Mutating a nanobody against Acidaminococcus dephospho-CoA kinase

The target is dephospho-CoA kinase from Acidaminococcus, possibly one domain of it: MIIGLTGGIASGKSTVSAYLAQKGIPVFDADRSGWHVEEKGSPCLARLAKRFGEKILMADGRLDRTRLAALAFSSKEATQDLNAIVHGAIKEERDAFLRLHKDDSLVVIDAPLLLEGHWESVCDEVWLVFIPEEEQVRRAMKRSGITRKEVLMRIRRQMPLVEKRKMADVIIDNSQTLEALYEQVDQALMKALERASTMENEKFS

The starting nanobody, numbered sequentially along the chain, is: QVQLQESGGGLVQAGGSLRLSCAVSGILVYYANLYWYRQAPGKQRELVAIIDIGGNTEYADSAKGRFTISRDNTKNTVYLQMDNLKPEDTAVYYCNALRGEREYWGQGTQVTVSS

This is the structural model for those sequences.
Amino acid sequence: MIIGLTGGIASGKSTVSAYLAQKGIPVFDADRSGWHVEEKGSPCLARLAKRFGEKILMADGRLDRTRLAALAFSSKEATQDLNAIVHGAIKEERDAFLRLHKDDSLVVIDAPLLLEGHWESVCDEVWLVFIPEEEQVRRAMKRSGITRKEVLMRIRRQMPLVEKRKMADVIIDNSQTLEALYEQVDQALMKALERASTMENEKFS
Amino acid sequence: QVQLQESGGGLVQAGGSLRLSCAVSGILVYYANLYWYRQAPGKQRELVAIIDIGGNTEYADSAKGRFTISRDNTKNTVYLQMDNLKPEDTAVYYCNALRGEREYWGQGTQVTVSS
């Protein structure tokens, strides 16, 4: 069973993701993958060097993003090729993770932009870590030290949590205590493992 | 390591212009939401301008019609063109980038507008 875990600004998705990982559930971190695909020695970096020339690599083999930017944004075609290589590499890491764990009862894809990127299509369920917008504002103000107006402008640049809620199969409410959050995750996980066990029995029966 | 380095601040007379630059390393500005903020002494940091991943711009009321945010993807740099400057624009100006869930701040550049 593949669970897509998502949320919004300051919703606490990372707390839920860490809790699931602590329980031994395999978690694919899409944000970390975005960084990992550009690291020295990666297949993505090799494809970028093939497309844009080895001059995008520093002497030690790391990516020179200044040189890559100058080449990749020189034309619309170059920009499209950059996007195809980078986004393709992230999807390849996701798919490799899913293949590695195909026999696991339950795995998690942790993606803050899961719904915006249409990744729900590879998930059996979508879990949303939800808080009211007013709580998003309060937590983001405290974390970033910026005004309410500015937090609202940032929130408005993403799909609203109320719209994500309509697309989610499971809602994890993080508007209360951490203990209440973990209890909801435990209950959602127990139900998901029961569904995963049913799917596994049908596969082998 | 992601670094944002602002430059182009300084002393200017009211009615004048300045262009701020934010050189970005460690990420591509093409994949980030980009912001200019400012902070006057004794005030909270306030948003000045946004340019999102799609290239859409938005401005604080105090900046509309006078300031223009832009980016140059080939130079991996964000700009703030500030025209018709007023003494109340005096502040430290900060570049900010949001890539995925990670937020990055520059160290700031001082803009001082004398009457």

All structures and binding effects described here are computed, and none has been measured.

The first variant gives the nanobody aspartate in place of Gly26, asparagine in place of Tyr30 and phenylalanine in place of Arg102. In CDR1, the Gly26 backbone hydrogen bonds to the target's Arg65, while Tyr30 rests against Phe73 and Thr79 and hydrogen bonds to Asn83. Arg102, in CDR3, meets the target's Asp31 and Trp35. The combination is predicted to be very harmful, and no reliable complex emerges. Losing an aromatic contact and a salt bridge together could account for that.

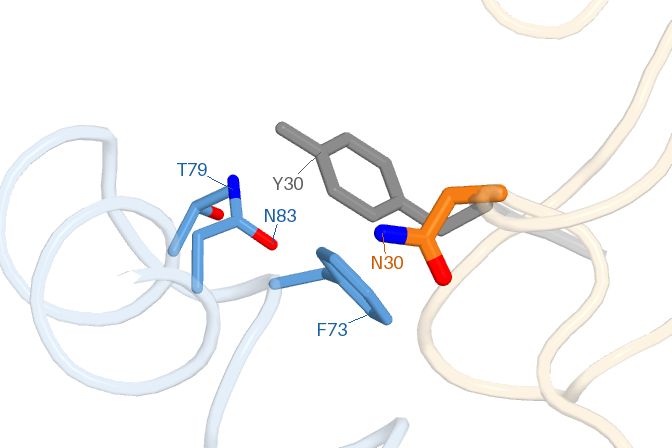
Asparagine in place of Tyr30 beside Phe73, Thr79 and Asn83, with the old side chain gray, the new one orange and target residues blue. Dashes in these pictures mark polar contacts in a single prediction; the text follows the consensus of the predictions, so the two can differ.

Next come leucine in place of Tyr30, valine in place of Gly100 and isoleucine in place of Glu103. Besides Tyr30's contacts, this involves two in CDR3: Gly100 grazes the target's Asp31, and Glu103 forms a salt bridge with Arg154. These mutations are also predicted to be very harmful, leaving the binding mode uncertain. Leucine and isoleucine cannot supply the polar interactions they replace, which may be the trouble.

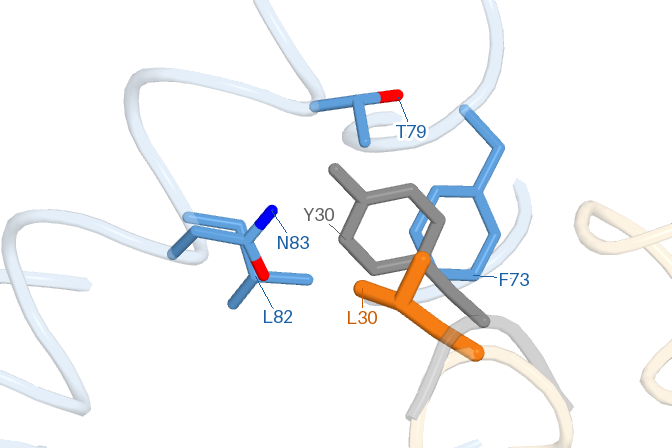
Leucine in place of Tyr30, with the target's Phe73, Thr79, Leu82 and Asn83.

Another variant has phenylalanine in place of Tyr31, glycine in place of Asp52 and lysine in place of Arg99. Tyr31 contacts the target's Leu82 and hydrogen bonds to Asn83, Asp52 pairs with Arg157, and Arg99 engages Trp35, Glu38 and the Gly34 backbone. The set is predicted to be harmful. Phe31 reaches the target's Leu82 and Val86, and Lys99 stays against Trp35, but the hydrogen bonds and salt bridges at all three positions disappear. The remaining nonpolar contact apparently cannot compensate.

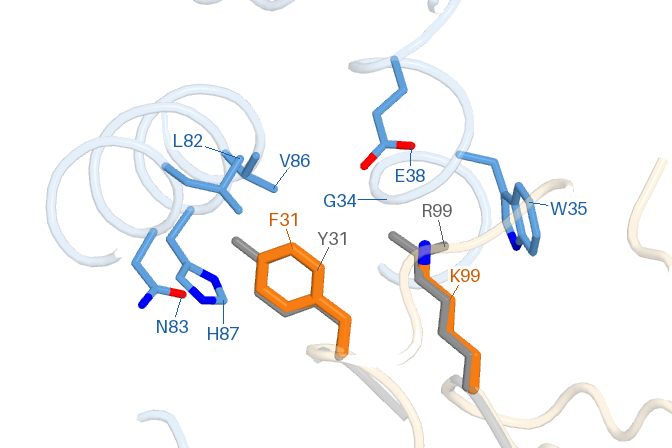
Phenylalanine in place of Tyr31 and lysine in place of Arg99, with target residues including Trp35, Glu38, Leu82 and Asn83.

Serine in place of Asn56 alters a CDR2 residue that only brushes the target's Arg157. It is predicted to be harmless, with no real gain. Serine brushes the same arginine, so this position probably contributes little either way. The parent sequence remains the starting one.

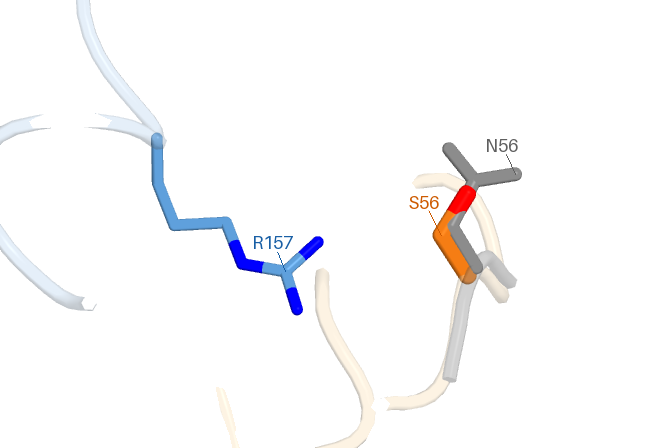
Serine in place of Asn56, near the target's Arg157.

Aspartate in place of Gly26 now appears alone, at the position whose backbone bonds to the target's Arg65. The mutation is predicted to be harmless, though it is not kept. Asp26 makes only glancing contact with the target's Trp35 and Arg65, without a salt bridge. This suggests that the first variant's collapse needed at least one of its other mutations.

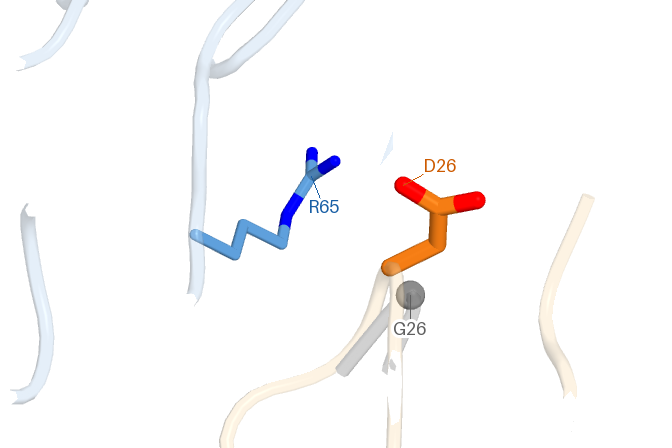
Aspartate in place of Gly26, beside the target's Arg65.

With isoleucine in place of Thr57, another CDR2 residue at the fringe of the target's Arg157 changes. This too is predicted to be harmless and is left behind. Ile57 has no consistent contact with the kinase, so its extra hydrophobic surface presumably has nothing to bury against.

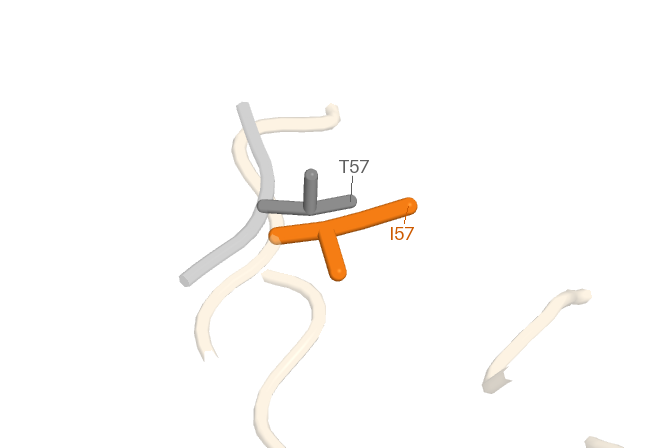
Isoleucine in place of Thr57, with no target residue close enough to draw.

The next variant combines lysine in place of Tyr35, histidine in place of Ile53 and glycine in place of Asn96. The nanobody's Tyr35 leans on the target's Arg154 and Asn96 hydrogen bonds to it, while Ile53 has no regular partner. Together they are predicted to be helpful, and this becomes the parent sequence. The contacts do not readily explain why: Lys35 sits near the like-charged Arg154, and neither His53 nor Gly96 holds the target. Framework Tyr37 does gain a hydrogen bond to the target's Glu150, but other contacts go, and no single mutation can take the credit.

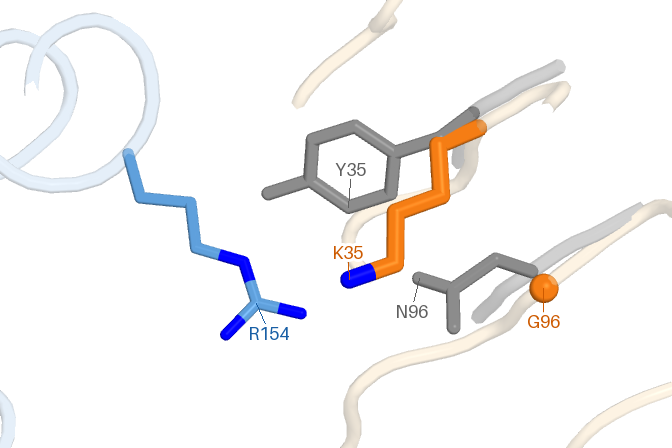
Lysine in place of Tyr35 and glycine in place of Asn96, around the target's Arg154.

Glutamate in place of Leu98 changes a CDR3 residue with no lasting target contact. It is predicted to be helpful and joins the parent sequence. Glu98 lies against the target's Arg154, while the nanobody's Tyr37 gains contact with Thr147, including a hydrogen bond to its backbone, and Leu47 meets Lys149. An acid plausibly suits this arginine-rich helix better than leucine does, especially with Lys35 now on the nanobody.

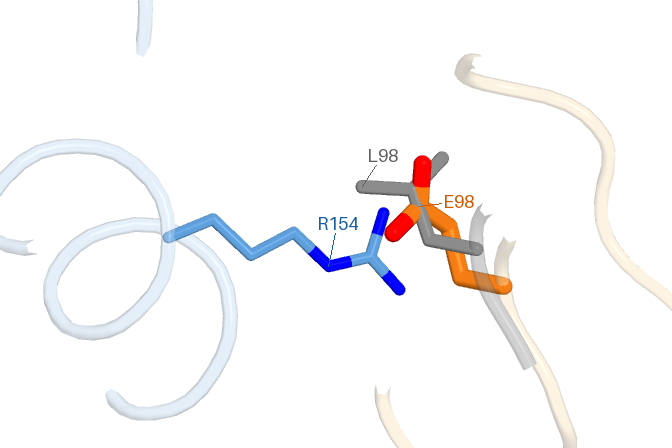
Glutamate in place of Leu98, beside the target's Arg154.

On that parent come threonine in place of Ile50, phenylalanine in place of Gly54 and serine in place of Gly100. Ile50, in CDR2, sits against the target's Glu150 and Met153, Gly54 skims Arg157, and Gly100 has no stable contact at this stage. The variant is predicted to be very harmful. Thr50 retains only Met153, Phe54 finds no partner, and Ser100 touches the target's Asp31. Tyr37 also lets go of the target's Thr147, so the fit may loosen across this region, though the responsible mutation is unclear.

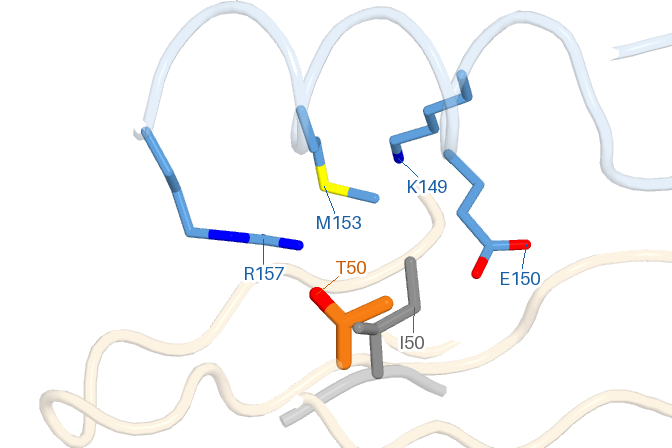
Threonine in place of Ile50, with the target's Lys149, Glu150, Met153 and Arg157.

Arginine in place of Tyr30 is paired with glycine in place of Arg102. In this parent, Tyr30 lies on the target's Phe73 and Thr79, and Arg102 on Trp35. The pair is predicted to be very harmful, with no dependable placement of the nanobody. A flexible, charged arginine is probably a poor substitute for a ring beside Phe73, and glycine offers Trp35 no side chain.

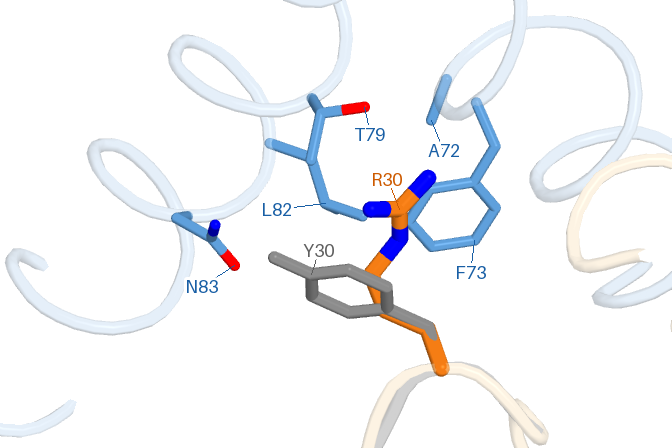
Arginine in place of Tyr30, overlaid on the parent's pose near the target's Phe73, Thr79 and Asn83.

Leucine in place of Ile50 changes only the branching of the side chain that meets the target's Glu150 and Met153. It is predicted to be harmful. Leu50 leaves both residues and merely grazes Arg157. Despite some gains elsewhere, the nanobody's Tyr37 loses the target's Thr147 and Leu47 loses Lys149. Shape seems to matter here as well as hydrophobicity.

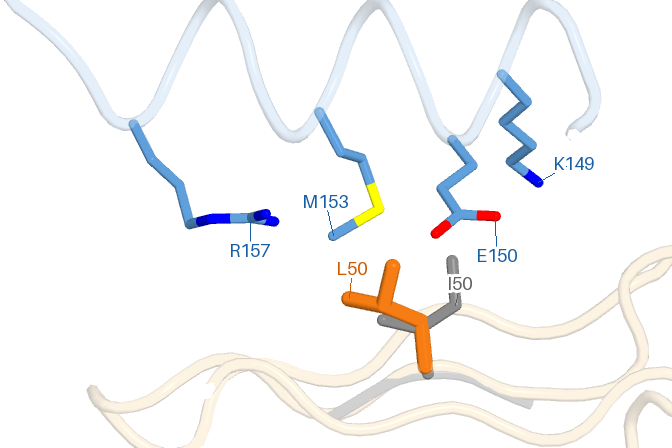
Leucine in place of Ile50, with the target's Lys149, Glu150, Met153 and Arg157.

Valine in place of Ile50 keeps the branching but removes one carbon from that same contact. Again the mutation is predicted to be harmful. Val50 reaches the target's Met153 but not Glu150, and the same framework contacts vanish. Isoleucine's length and shape together may be what seats the neighboring framework against the kinase.

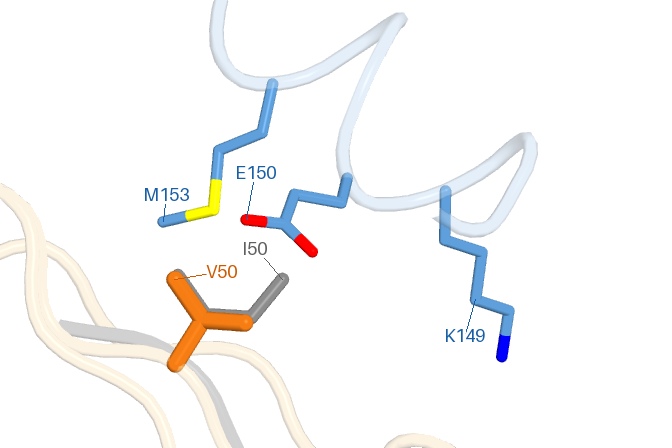
Valine in place of Ile50, with the target's Lys149, Glu150 and Met153.

Aspartate in place of Gly26 returns on the current parent, where the glycine lightly touches the target's Trp35 and Arg65. This time it is predicted to be harmful. Local contacts look much the same and offer no explanation, although farther away Asp52 loses the target's Met153 and Glu101 loses its salt bridge to Arg143. A mutation tolerated in one background need not be tolerated in another.

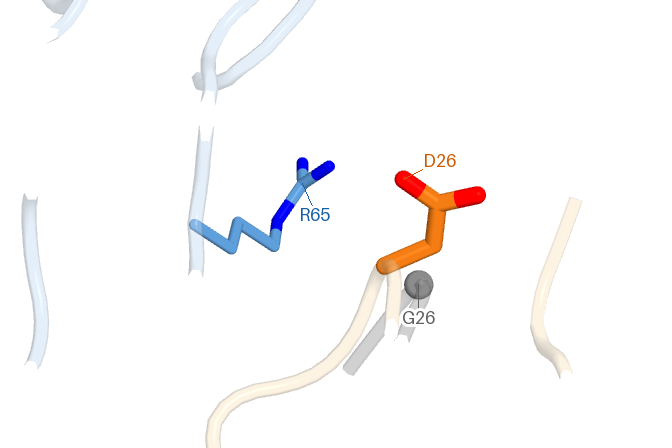
Aspartate in place of Gly26 in the updated parent, near the target's Arg65.

The following variant has leucine in place of Ile27 and aspartate in place of Glu103. Ile27 rests on the target's Trp35, while Glu103 touches Ser144 and pairs with Arg154, close to the like-charged Glu150. The mutations are predicted to be helpful, and both enter the parent sequence. Asp103 keeps the salt bridge and adds a hydrogen bond to Ser144, although Glu150 remains near. The nanobody's Glu101 gains the target's Ile9 and the Ala10 backbone, whereas Leu27 only skims Trp35 and Arg102 leaves it. The shorter acid may seat CDR3 better, but its effect cannot be separated from the leucine's.

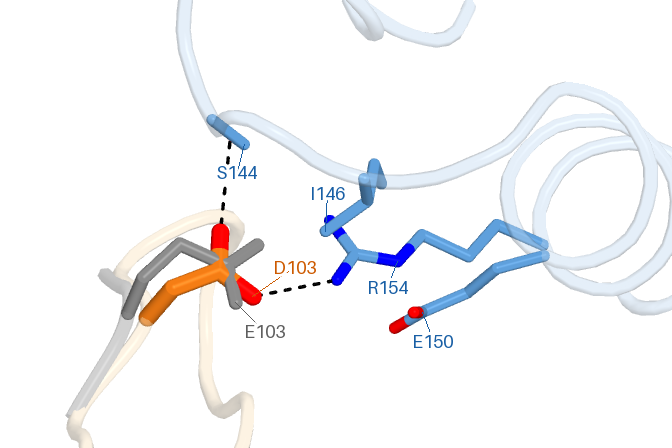
Aspartate in place of Glu103, with the target's Ser144, Ile146, Glu150 and Arg154.

CDR1 then receives lysine in place of Gly26, serine in place of Tyr30 and arginine in place of Tyr31. Gly26 is at the edge of the target's Trp35 and Arg65, while the tyrosines cover Phe73, Thr79 and Leu82 and both hydrogen bond to Asn83. This is predicted to be very harmful, and no convincing complex forms. Removing both rings probably strips this largely nonpolar patch of its partners.

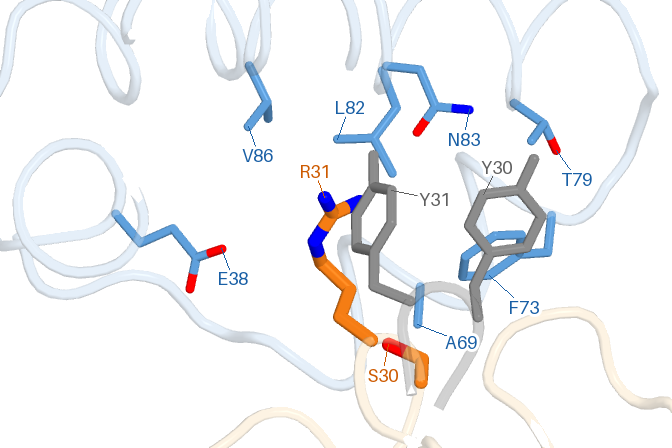
Arginine in place of Tyr31 and serine in place of Tyr30, with target residues including Phe73, Thr79, Leu82 and Asn83.

Another combination is asparagine in place of Leu27, glutamate in place of Tyr31 and tyrosine in place of Arg99. Leu27 brushes the target's Trp35 and Arg65, Tyr31 holds Leu82 and Asn83, and Arg99 lies along Trp35. The result is predicted to be very harmful, with the nanobody's position unresolved. Putting a charge against Leu82 is one plausible cost among the three mutations.

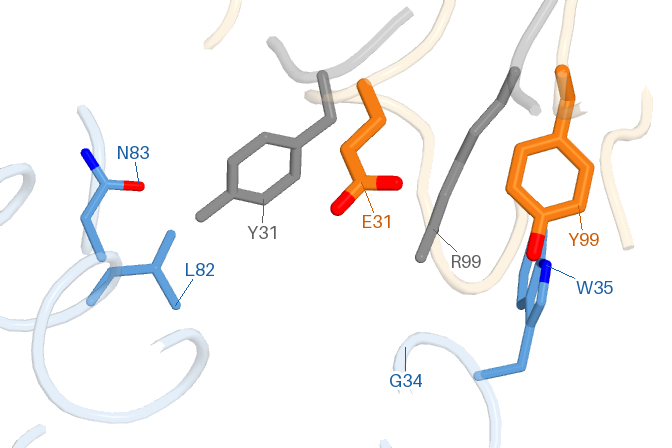
Glutamate in place of Tyr31 and tyrosine in place of Arg99, overlaid on the parent's pose with the target's Gly34, Trp35, Leu82 and Asn83.

Phenylalanine in place of Leu28 enlarges a CDR1 side chain nestled among the target's Arg65, Ala69 and Phe73. It is predicted to be harmless but brings no advantage, so leucine stays. Phe28 keeps those partners and adds Leu68, while the nanobody's Glu58 loses a salt bridge to Arg156 and Asn76 loses Ala69. There seems to be room for a ring, with gains and losses roughly cancelling.

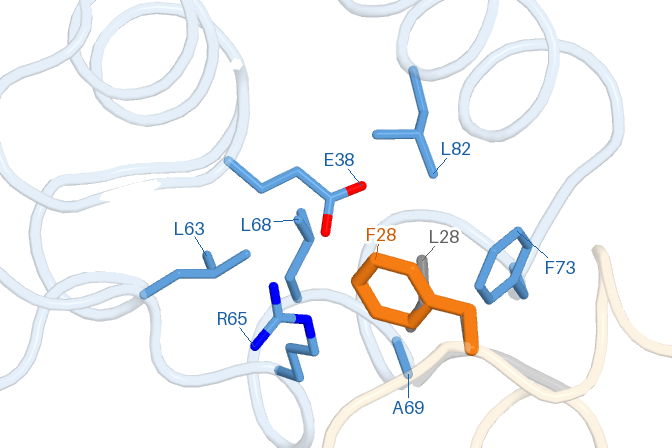
Phenylalanine in place of Leu28, with target residues including Arg65, Leu68, Ala69 and Phe73.

Methionine in place of Tyr30 comes with phenylalanine in place of Arg99. Tyr30 contacts the target's Phe73, Thr79 and Asn83, and Arg99 contacts Trp35. This variant is predicted to be very harmful. Both replacements preserve the packing, but Met30 lacks the hydrogen bond to Asn83, and several distant contacts shift. Hydrophobic bulk alone appears insufficient at one or both positions.

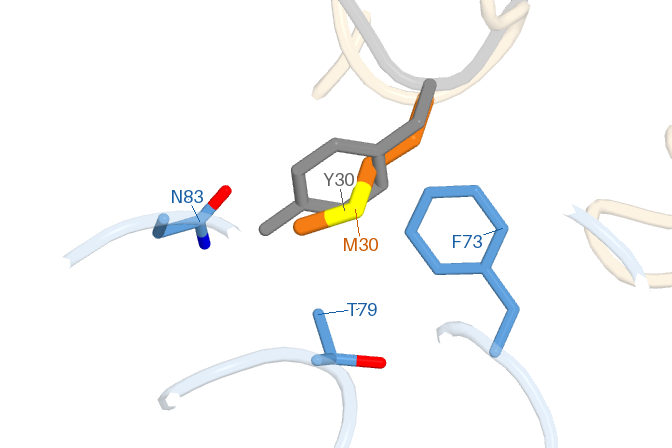
Methionine in place of Tyr30, with the target's Phe73, Thr79 and Asn83.

The best design overall carries Leu27, Lys35, His53, Gly96, Glu98 and Asp103. It is predicted to be a large improvement on the start, with a confidently modelled interface: QVQLQESGGGLVQAGGSLRLSCAVSGLLVYYANLKWYRQAPGKQRELVAIIDHGGNTEYADSAKGRFTISRDNTKNTVYLQMDNLKPEDTAVYYCGAERGERDYWGQGTQVTVSS

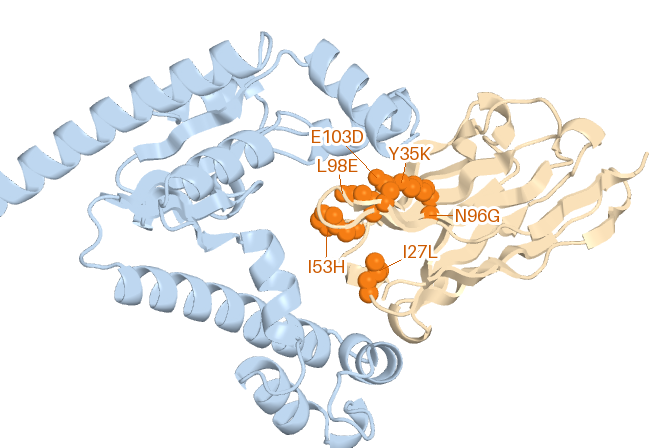
The final complex, with the target pale blue, the nanobody pale orange and side chains that differ from the start as orange spheres.

For this target, the predictions favor tyrosines at nanobody positions 30 and 31, whose rings cover the kinase's Phe73, Thr79 and Leu82 while both hydrogen bond to Asn83. They also favor leucine or phenylalanine at 28, and Arg99 against the target's Trp35. Every variant replacing Tyr30, Tyr31 or Arg99 fares worse, although each includes other mutations.

Along the target's basic helix, the predictions favor acids. In the final model, the nanobody's Glu98 pairs with Arg157, Asp103 with Arg154 and Glu58 with Arg156, while Glu101 pairs with nearby Arg143. The nanobody's Lys35 complements the acidic Glu150. Position 50 prefers isoleucine against the target's Glu150 and Met153, with framework Tyr37 and Leu47 meeting Thr147.

The predictions argue against resizing or reshaping Ile50, trading the interface tyrosines for side chains that keep only part of their chemistry, and placing aspartate at 26 in the improved background. The mutations tried at peripheral positions 56 and 57 offer no predicted benefit.